# Side-chain changes in a minibinder against a nuclear transport factor 2 family protein

The target was a nuclear transport factor 2 family protein from Bacteroidota.

Target sequence: MSATKTAKELLLSYLGGIHDSDKAIELFADDATIEMPYLASLGLPWQWQGKETIRKFLANLPKTFPGFGFSNIKIHIDTPDQVFGEYDAHCQVASTNRAYNQTYMGRLVAENGKIKLLREALDMAQVAKSMFPNGIADLGEKKD

Starting minibinder sequence: GYRKEAEGLGIPALTQLFMIVLIGQQKILAEGQDDNDEERFDAALELLKDVYSVIDEKERAARQ

Folding the sequences together gives this model.
Amino acid sequence: MSATKTAKELLLSYLGGIHDSDKAIELFADDATIEMPYLASLGLPWQWQGKETIRKFLANLPKTFPGFGFSNIKIHIDTPDQVFGEYDAHCQVASTNRAYNQTYMGRLVAENGKIKLLREALDMAQVAKSMFPNGIADLGEKKD
Amino acid sequence: GYRKEAEGLGIPALTQLFMIVLIGQQKILAEGQDDNDEERFDAALELLKDVYSVIDEKERAARQ
Repeated sequence: MSATKTAKELLLSYLGGIHDSDKAIELFADDATIEMPYLASLGLPWQWQGKETIRKFLANLPKTFPGFGFSNIKIHIDTPDQVFGEYDAHCQVASTNRAYNQTYMGRLVAENGKIKLLREALDMAQVAKSMFPNGIADLGEKKD
Repeated sequence: GYRKEAEGLGIPALTQLFMIVLIGQQKILAEGQDDNDEERFDAALELLKDVYSVIDEKERAARQ
């Protein structure tokens, strides 16, 4: 078995092992970053910097989303140190008891056989519809 | 929990409370503020559940 994982191997291991946060965190470099830049459009934090912050994020993911996991994985770009793919999540939101049906597009940068950066784009309408009491309307839009 | 207090609020106030708690909960994950972050995350989740259930009940009652 190879001692050094490629970007593709890291992404597939992350997606397949997301439900076991103790194992998934070992894929990450100490100074790794997870980013979901479009969460900023909802007024939410969008960056998790460092292995300990990422550990907390991963450990609390199944609490927010009971049944969280990835499916329908498609790899589009595959180099030794970068990978780009699409993958889905189909689960529930614990707070609202609504369905969460999401498509992610993820870019992963590998460094020394570890995840250095995982940067994901995802559907903000689905986040708001599933997690906000009144969906998109709860974004705090100013009214004149 | 917080149900008794939440039942005394109208839907607009409950919605704002929900959003404030949700944003704060996500900041716990992003900022990593102290050793009891997991307990604070869990407490926030329970509050979110309570507030949402009251919103849902009030909305259903208003349709009747």

All structures and binding outcomes came from computed predictions, and none was measured.

## 1. G32P

The first candidate carried G32P, in the loop between binder helices 2 and 3, and its predicted affinity was much higher. Like glycine, proline only grazed target K56. However, the backbones of binder I28 and E31 gained hydrogen bonds to that lysine and binder L29 packed against it, while binder L45 lost target A94. Proline restricts the backbone and may have shaped the loop to receive K56. This became the working design.

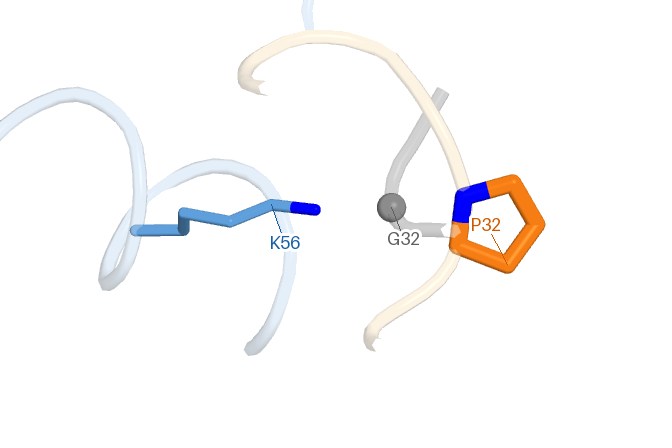
G32P beside target K56, with the old side chain in gray, the new one in orange and target residues in blue. Here and below, any dashes link polar atoms that lie close in one sampled model; some don't hold up in repeat predictions, and the text doesn't count them.

## 2. Y52Q

Y52Q, in helix 3, was predicted to strengthen binding. Tyrosine had packed against target T96, R98 and P133 and hydrogen-bonded to R98. Glutamine lay against target S95, T96 and P133 and hydrogen-bonded to the P133 backbone, while binder F18 lost S95. A flexible amide may have suited these target loops better than the phenol did. The change was kept.

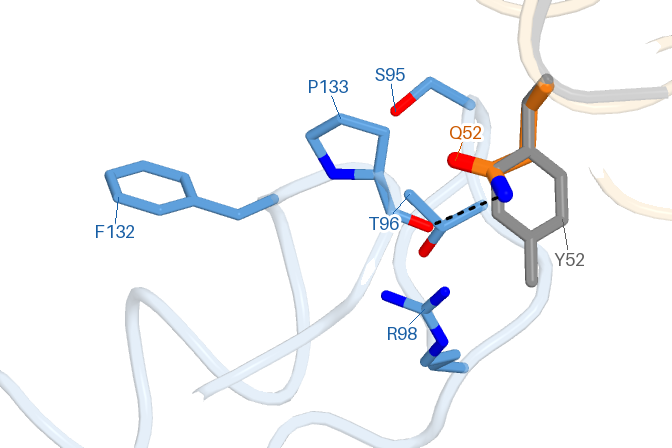
Y52Q with target S95, T96, R98, F132 and P133.

## 3. M19L and A30Y

Together, M19L and A30Y in helix 2 were strongly disfavored by the calculation. Leucine kept methionine's contact with target F132 and added P133. Tyrosine kept alanine's contact with target P45, reached Q47 and hydrogen-bonded to the backbone of W46 and Q47. Binder L22 also gained target L44. These added contacts did not explain the result, and neither change could be blamed alone. Both were discarded.

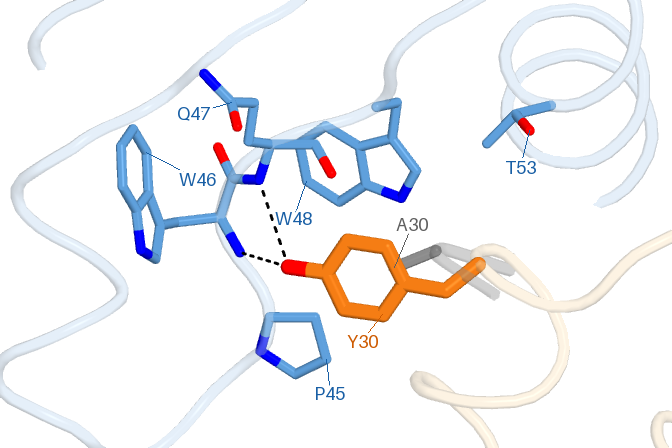
A30Y with target P45, W46, Q47, W48 and T53.

## 4. E38R and L45V

The helix 3 pair E38R and L45V was predicted to be very damaging. Glutamate had formed a salt bridge with target K63, which arginine scarcely touched. Leucine had rested against the same lysine, whereas the shorter valine made no steady contact. Charge reversal, lost packing or both could have been responsible, and the pair was not kept.

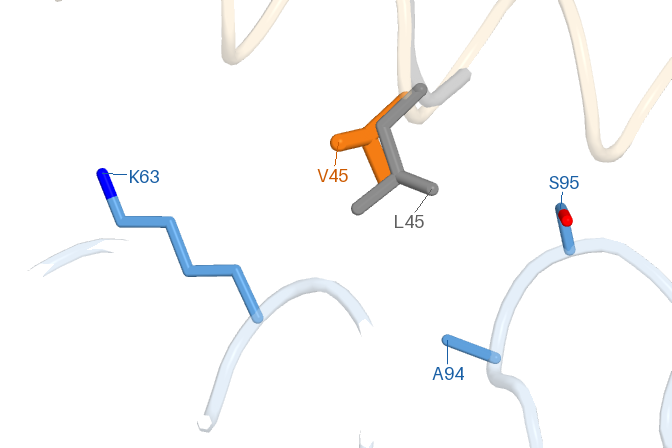
L45V with target K63, A94 and S95.

## 5. I20D and V21T

With I20D and V21T in helix 2, predicted affinity was higher. Neither position contacted the target steadily before or after, although neighboring binder M19 gained packing against target P133. The more polar side chains may have acted indirectly, perhaps by adjusting how the helix sat, but their separate effects were unknown. Both joined G32P and Y52Q in the working design.

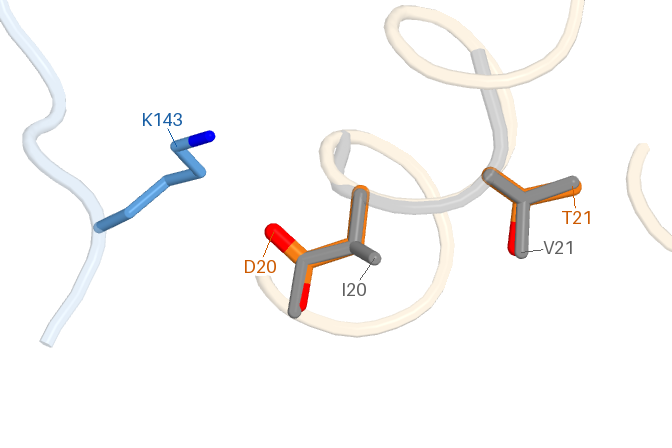
I20D and V21T with target K143.

## 6. E38Q

E38Q, in helix 3, was predicted to be tolerated, with no clear gain or loss. The salt bridge to target K63 gave way to a hydrogen bond with target N60. Either the new bond compensated or the bridge was dispensable, perhaps because binder D42 also paired with K63. The working design retained glutamate.

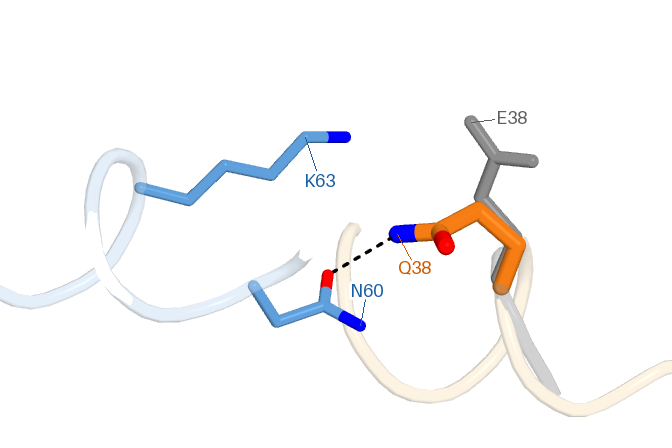
E38Q with target N60 and K63.

## 7. F18M

The candidate with F18M in helix 2 was inferior by the score. Both side chains packed against target P133, but contacts shifted farther away. Target K56 lost its hydrogen bonds to binder I28 and E31 and its packing with L29. Meanwhile, binder P32 settled against target T53 and K56, and binder E38 hydrogen-bonded to target N60. The rigid aromatic ring may have helped seat the helix, and F18 stayed.

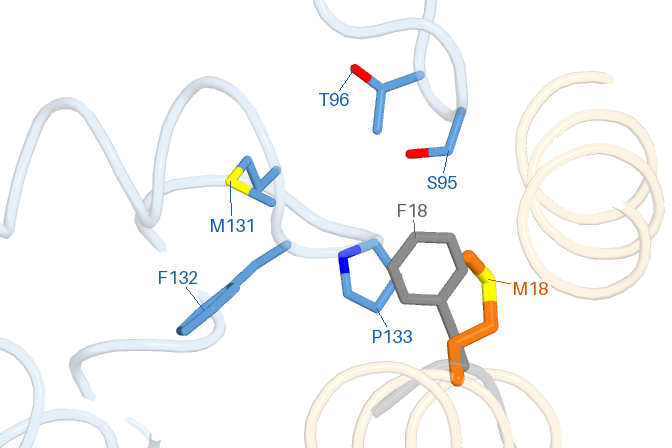
F18M with target S95, T96, M131, F132 and P133.

## 8. L29K

L29K, near the end of helix 2, was predicted to weaken binding greatly. Leucine had lain against target K56 and N60, whereas lysine contacted F57 and N60. A positive charge was probably a poor substitute for a branched hydrocarbon beside an aromatic ring and another lysine. The change was rejected.

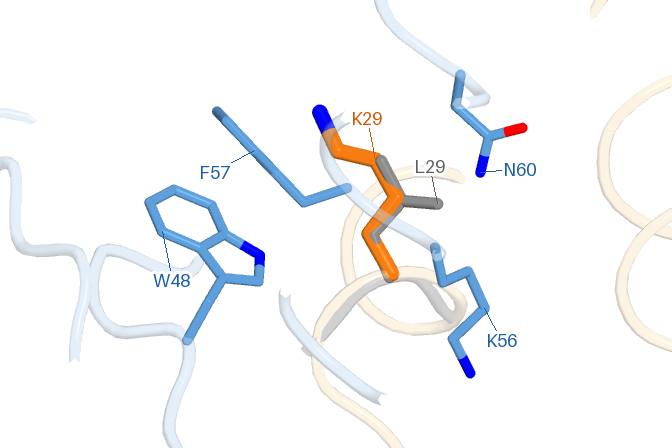
L29K with target W48, K56, F57 and N60.

## 9. A30D

Predicted affinity was essentially unchanged by A30D in helix 2. Alanine had only brushed target P45, Q47, W48 and T53. Aspartate packed against P45 and W48, and binder L45 gained target S95. The position appeared to have room for a small acid without profiting from it, so alanine remained.

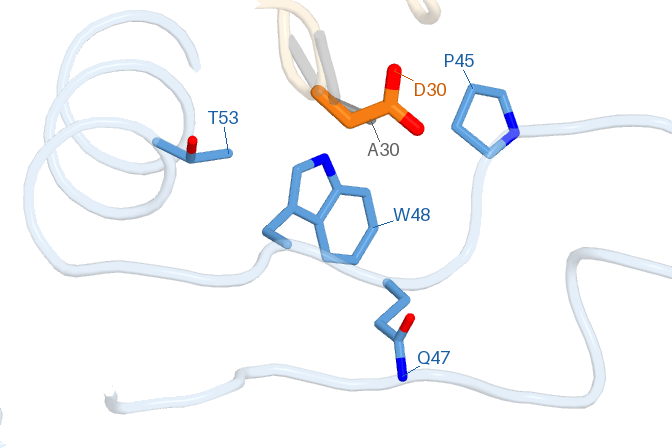
A30D with target P45, Q47, W48 and T53.

## 10. M19W and L29D

Combining M19W and L29D in helix 2 gave a candidate far inferior by the score. Tryptophan kept target F132 but exchanged P133 for L42. Aspartate lost target K56, contacted F57 and N60, and hydrogen-bonded to N60, while binder L45 gained target S95. As with L29K, a charge may have been costly at a site suited to nonpolar packing, although the bulky tryptophan could also have contributed. Neither change was carried forward.

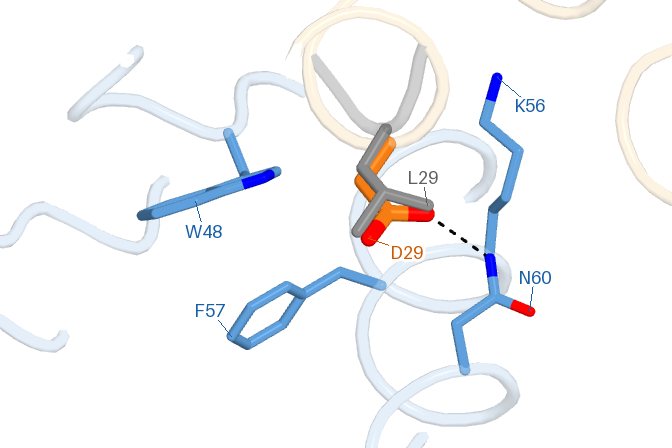
L29D with target W48, K56, F57 and N60.

## 11. F18I

Predicted affinity was lower with F18I in helix 2. Isoleucine still touched target P133, while target S95 lost binder L48 and gained binder K49. Since methionine had also kept P133 and fared worse, the ring's size or flat shape probably offered something that hydrophobicity alone did not. Phenylalanine was retained.

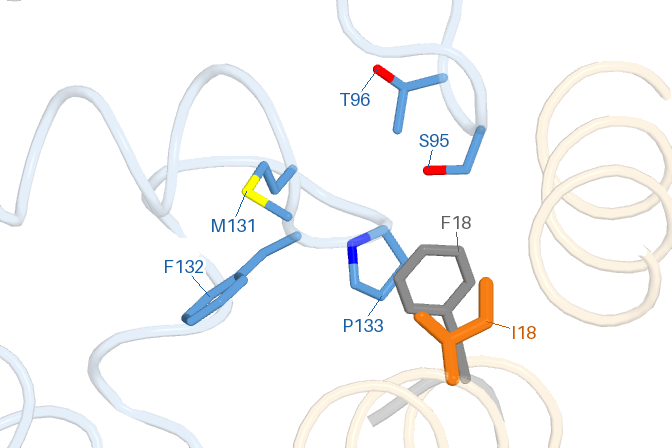
F18I with target S95, T96, M131, F132 and P133.

## 12. Q52F

The calculation neither favored nor disfavored Q52F in helix 3. Phenylalanine packed against target T96, R98 and P133, giving up S95 and the hydrogen bond to the P133 backbone. Binder T15 and M19 exchanged target P133 for D138, and T15 lost its bond to target N134. Glutamine's hydrogen bond thus seemed replaceable, though the contacts did not explain why phenylalanine matched glutamine when tyrosine, in an earlier background, had not. Q52 stayed.

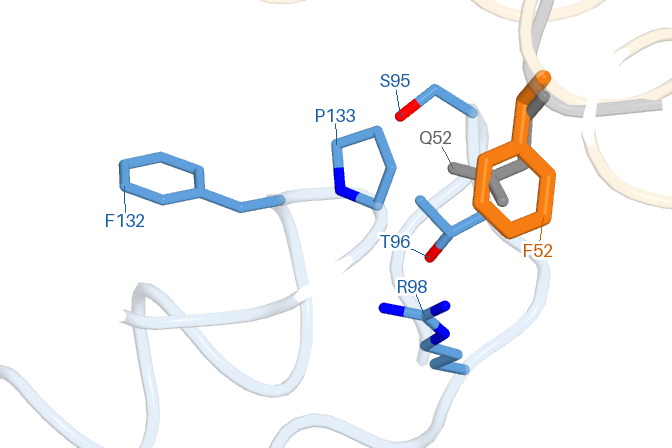
Q52F with target S95, T96, R98, F132 and P133.

## 13. T15S and E31S

T15S in helix 2 and E31S in the following loop were jointly predicted to be neutral. Binder S15 kept the hydrogen bond to target N134 but lost P133, and binder F18 gained target F132. Position 31 still bonded to target K56 through its backbone, which needs no particular side chain. Preserving both bonds may have accounted for the tolerance. The pair was not adopted.

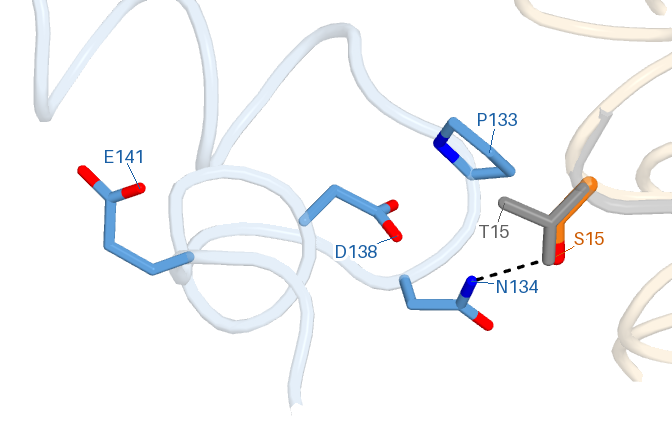
T15S with target P133, N134, D138 and E141.

## 14. Q16R

Q16R, in helix 2, left the candidate about level with the working design by the score. Glutamine had made only marginal contact with target K142, and arginine had no steady partner, suggesting that this peripheral position contributed little. Glutamine was kept.

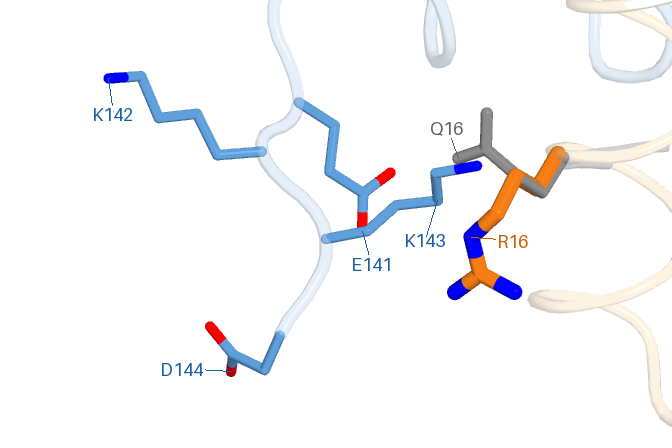
Q16R with target E141, K142, K143 and D144.

## 15. Q52T

Q52T, in helix 3, lowered predicted affinity sharply. Threonine touched target T96 and hydrogen-bonded to the S95 backbone but no longer reached P133, which tyrosine, glutamine and phenylalanine had all contacted. Binder I28, L29 and E31 also lost their contacts with target K56, while binder P32 gained target T53 and K56, and binder L45 gained target S95. The short, branched side chain may have failed to span the two target loops, unsettling the wider interface. It was rejected.

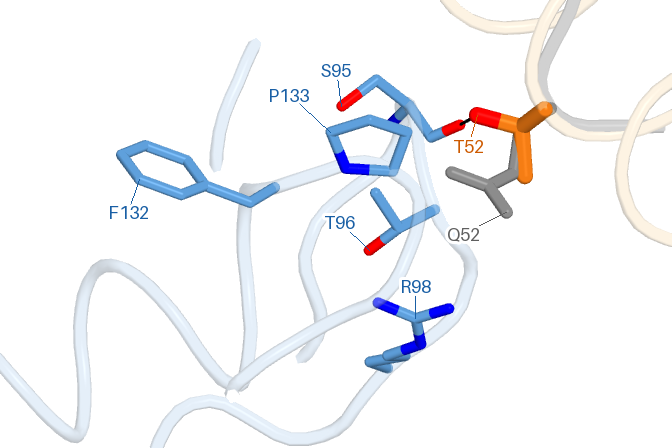
Q52T with target S95, T96, R98, F132 and P133.

## 16. F18S and E31W

F18S in helix 2, combined with E31W in the loop, was heavily disfavored by the calculation. Previously, F18 had packed against target P133 and the E31 backbone had bonded to target K56. The candidate could not be placed reliably on the target, so its contacts were unknown. Loss of the ring was a plausible cause given the other F18 variants, but an effect of tryptophan could not be excluded. Both changes were discarded.

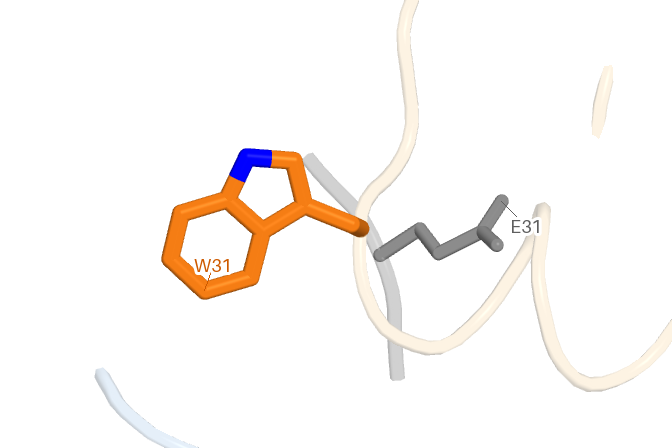
E31W laid onto the working design's pose, with no target residue close enough to be drawn.

## The final design and what the predictions favored

The best design was candidate 5, carrying G32P, Y52Q, I20D and V21T. Its predicted affinity was far higher than that of the start, and its interface was modelled with confidence.

Final sequence: GYRKEAEGLGIPALTQLFMDTLIGQQKILAEPQDDNDEERFDAALELLKDVQSVIDEKERAARQ

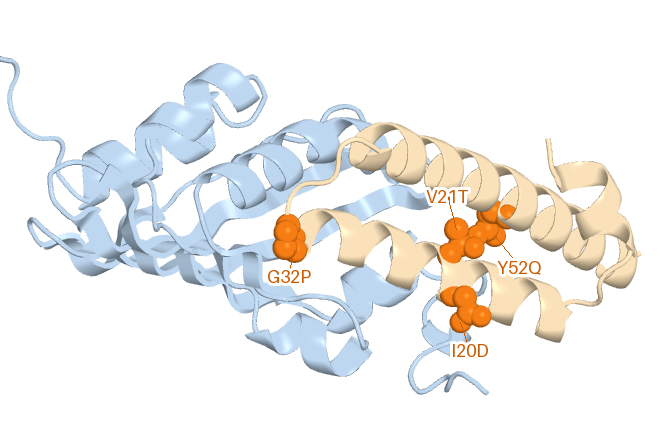
The whole final complex, with the target in pale blue, the binder in pale orange and side chains that differ from the start as orange spheres.

Along the target helix bearing K56, N60 and K63, the predictions favored proline at binder position 32 and nonpolar leucine at 29, with the backbones of 28 and 31 bonding to K56. Binder D37, E38 and D42 supplied acids for the target lysines, while F41 and L45 supplied packing. Neutral glutamine also served at 38.

At the target loops around S95 and P133, the calculation favored an aromatic ring at binder position 18 and a side chain at 52 long enough to reach P133, preferably glutamine or phenylalanine. Binder M19, L22, L48 and I55 provided hydrophobic packing, and a small hydroxyl residue at 15 bonded to target N134. Binder Q26 and K27 rested against target P45, and the polar pair D20 and T21 was favored without steady target contact.

The predictions argued against lysine at binder position 29, threonine at 52 and aliphatic replacements at 18. They also disfavored M19L with A30Y, E38R with L45V, M19W with L29D, and F18S with E31W, each judged only as a pair. Added contacts alone were an unreliable guide to higher predicted affinity.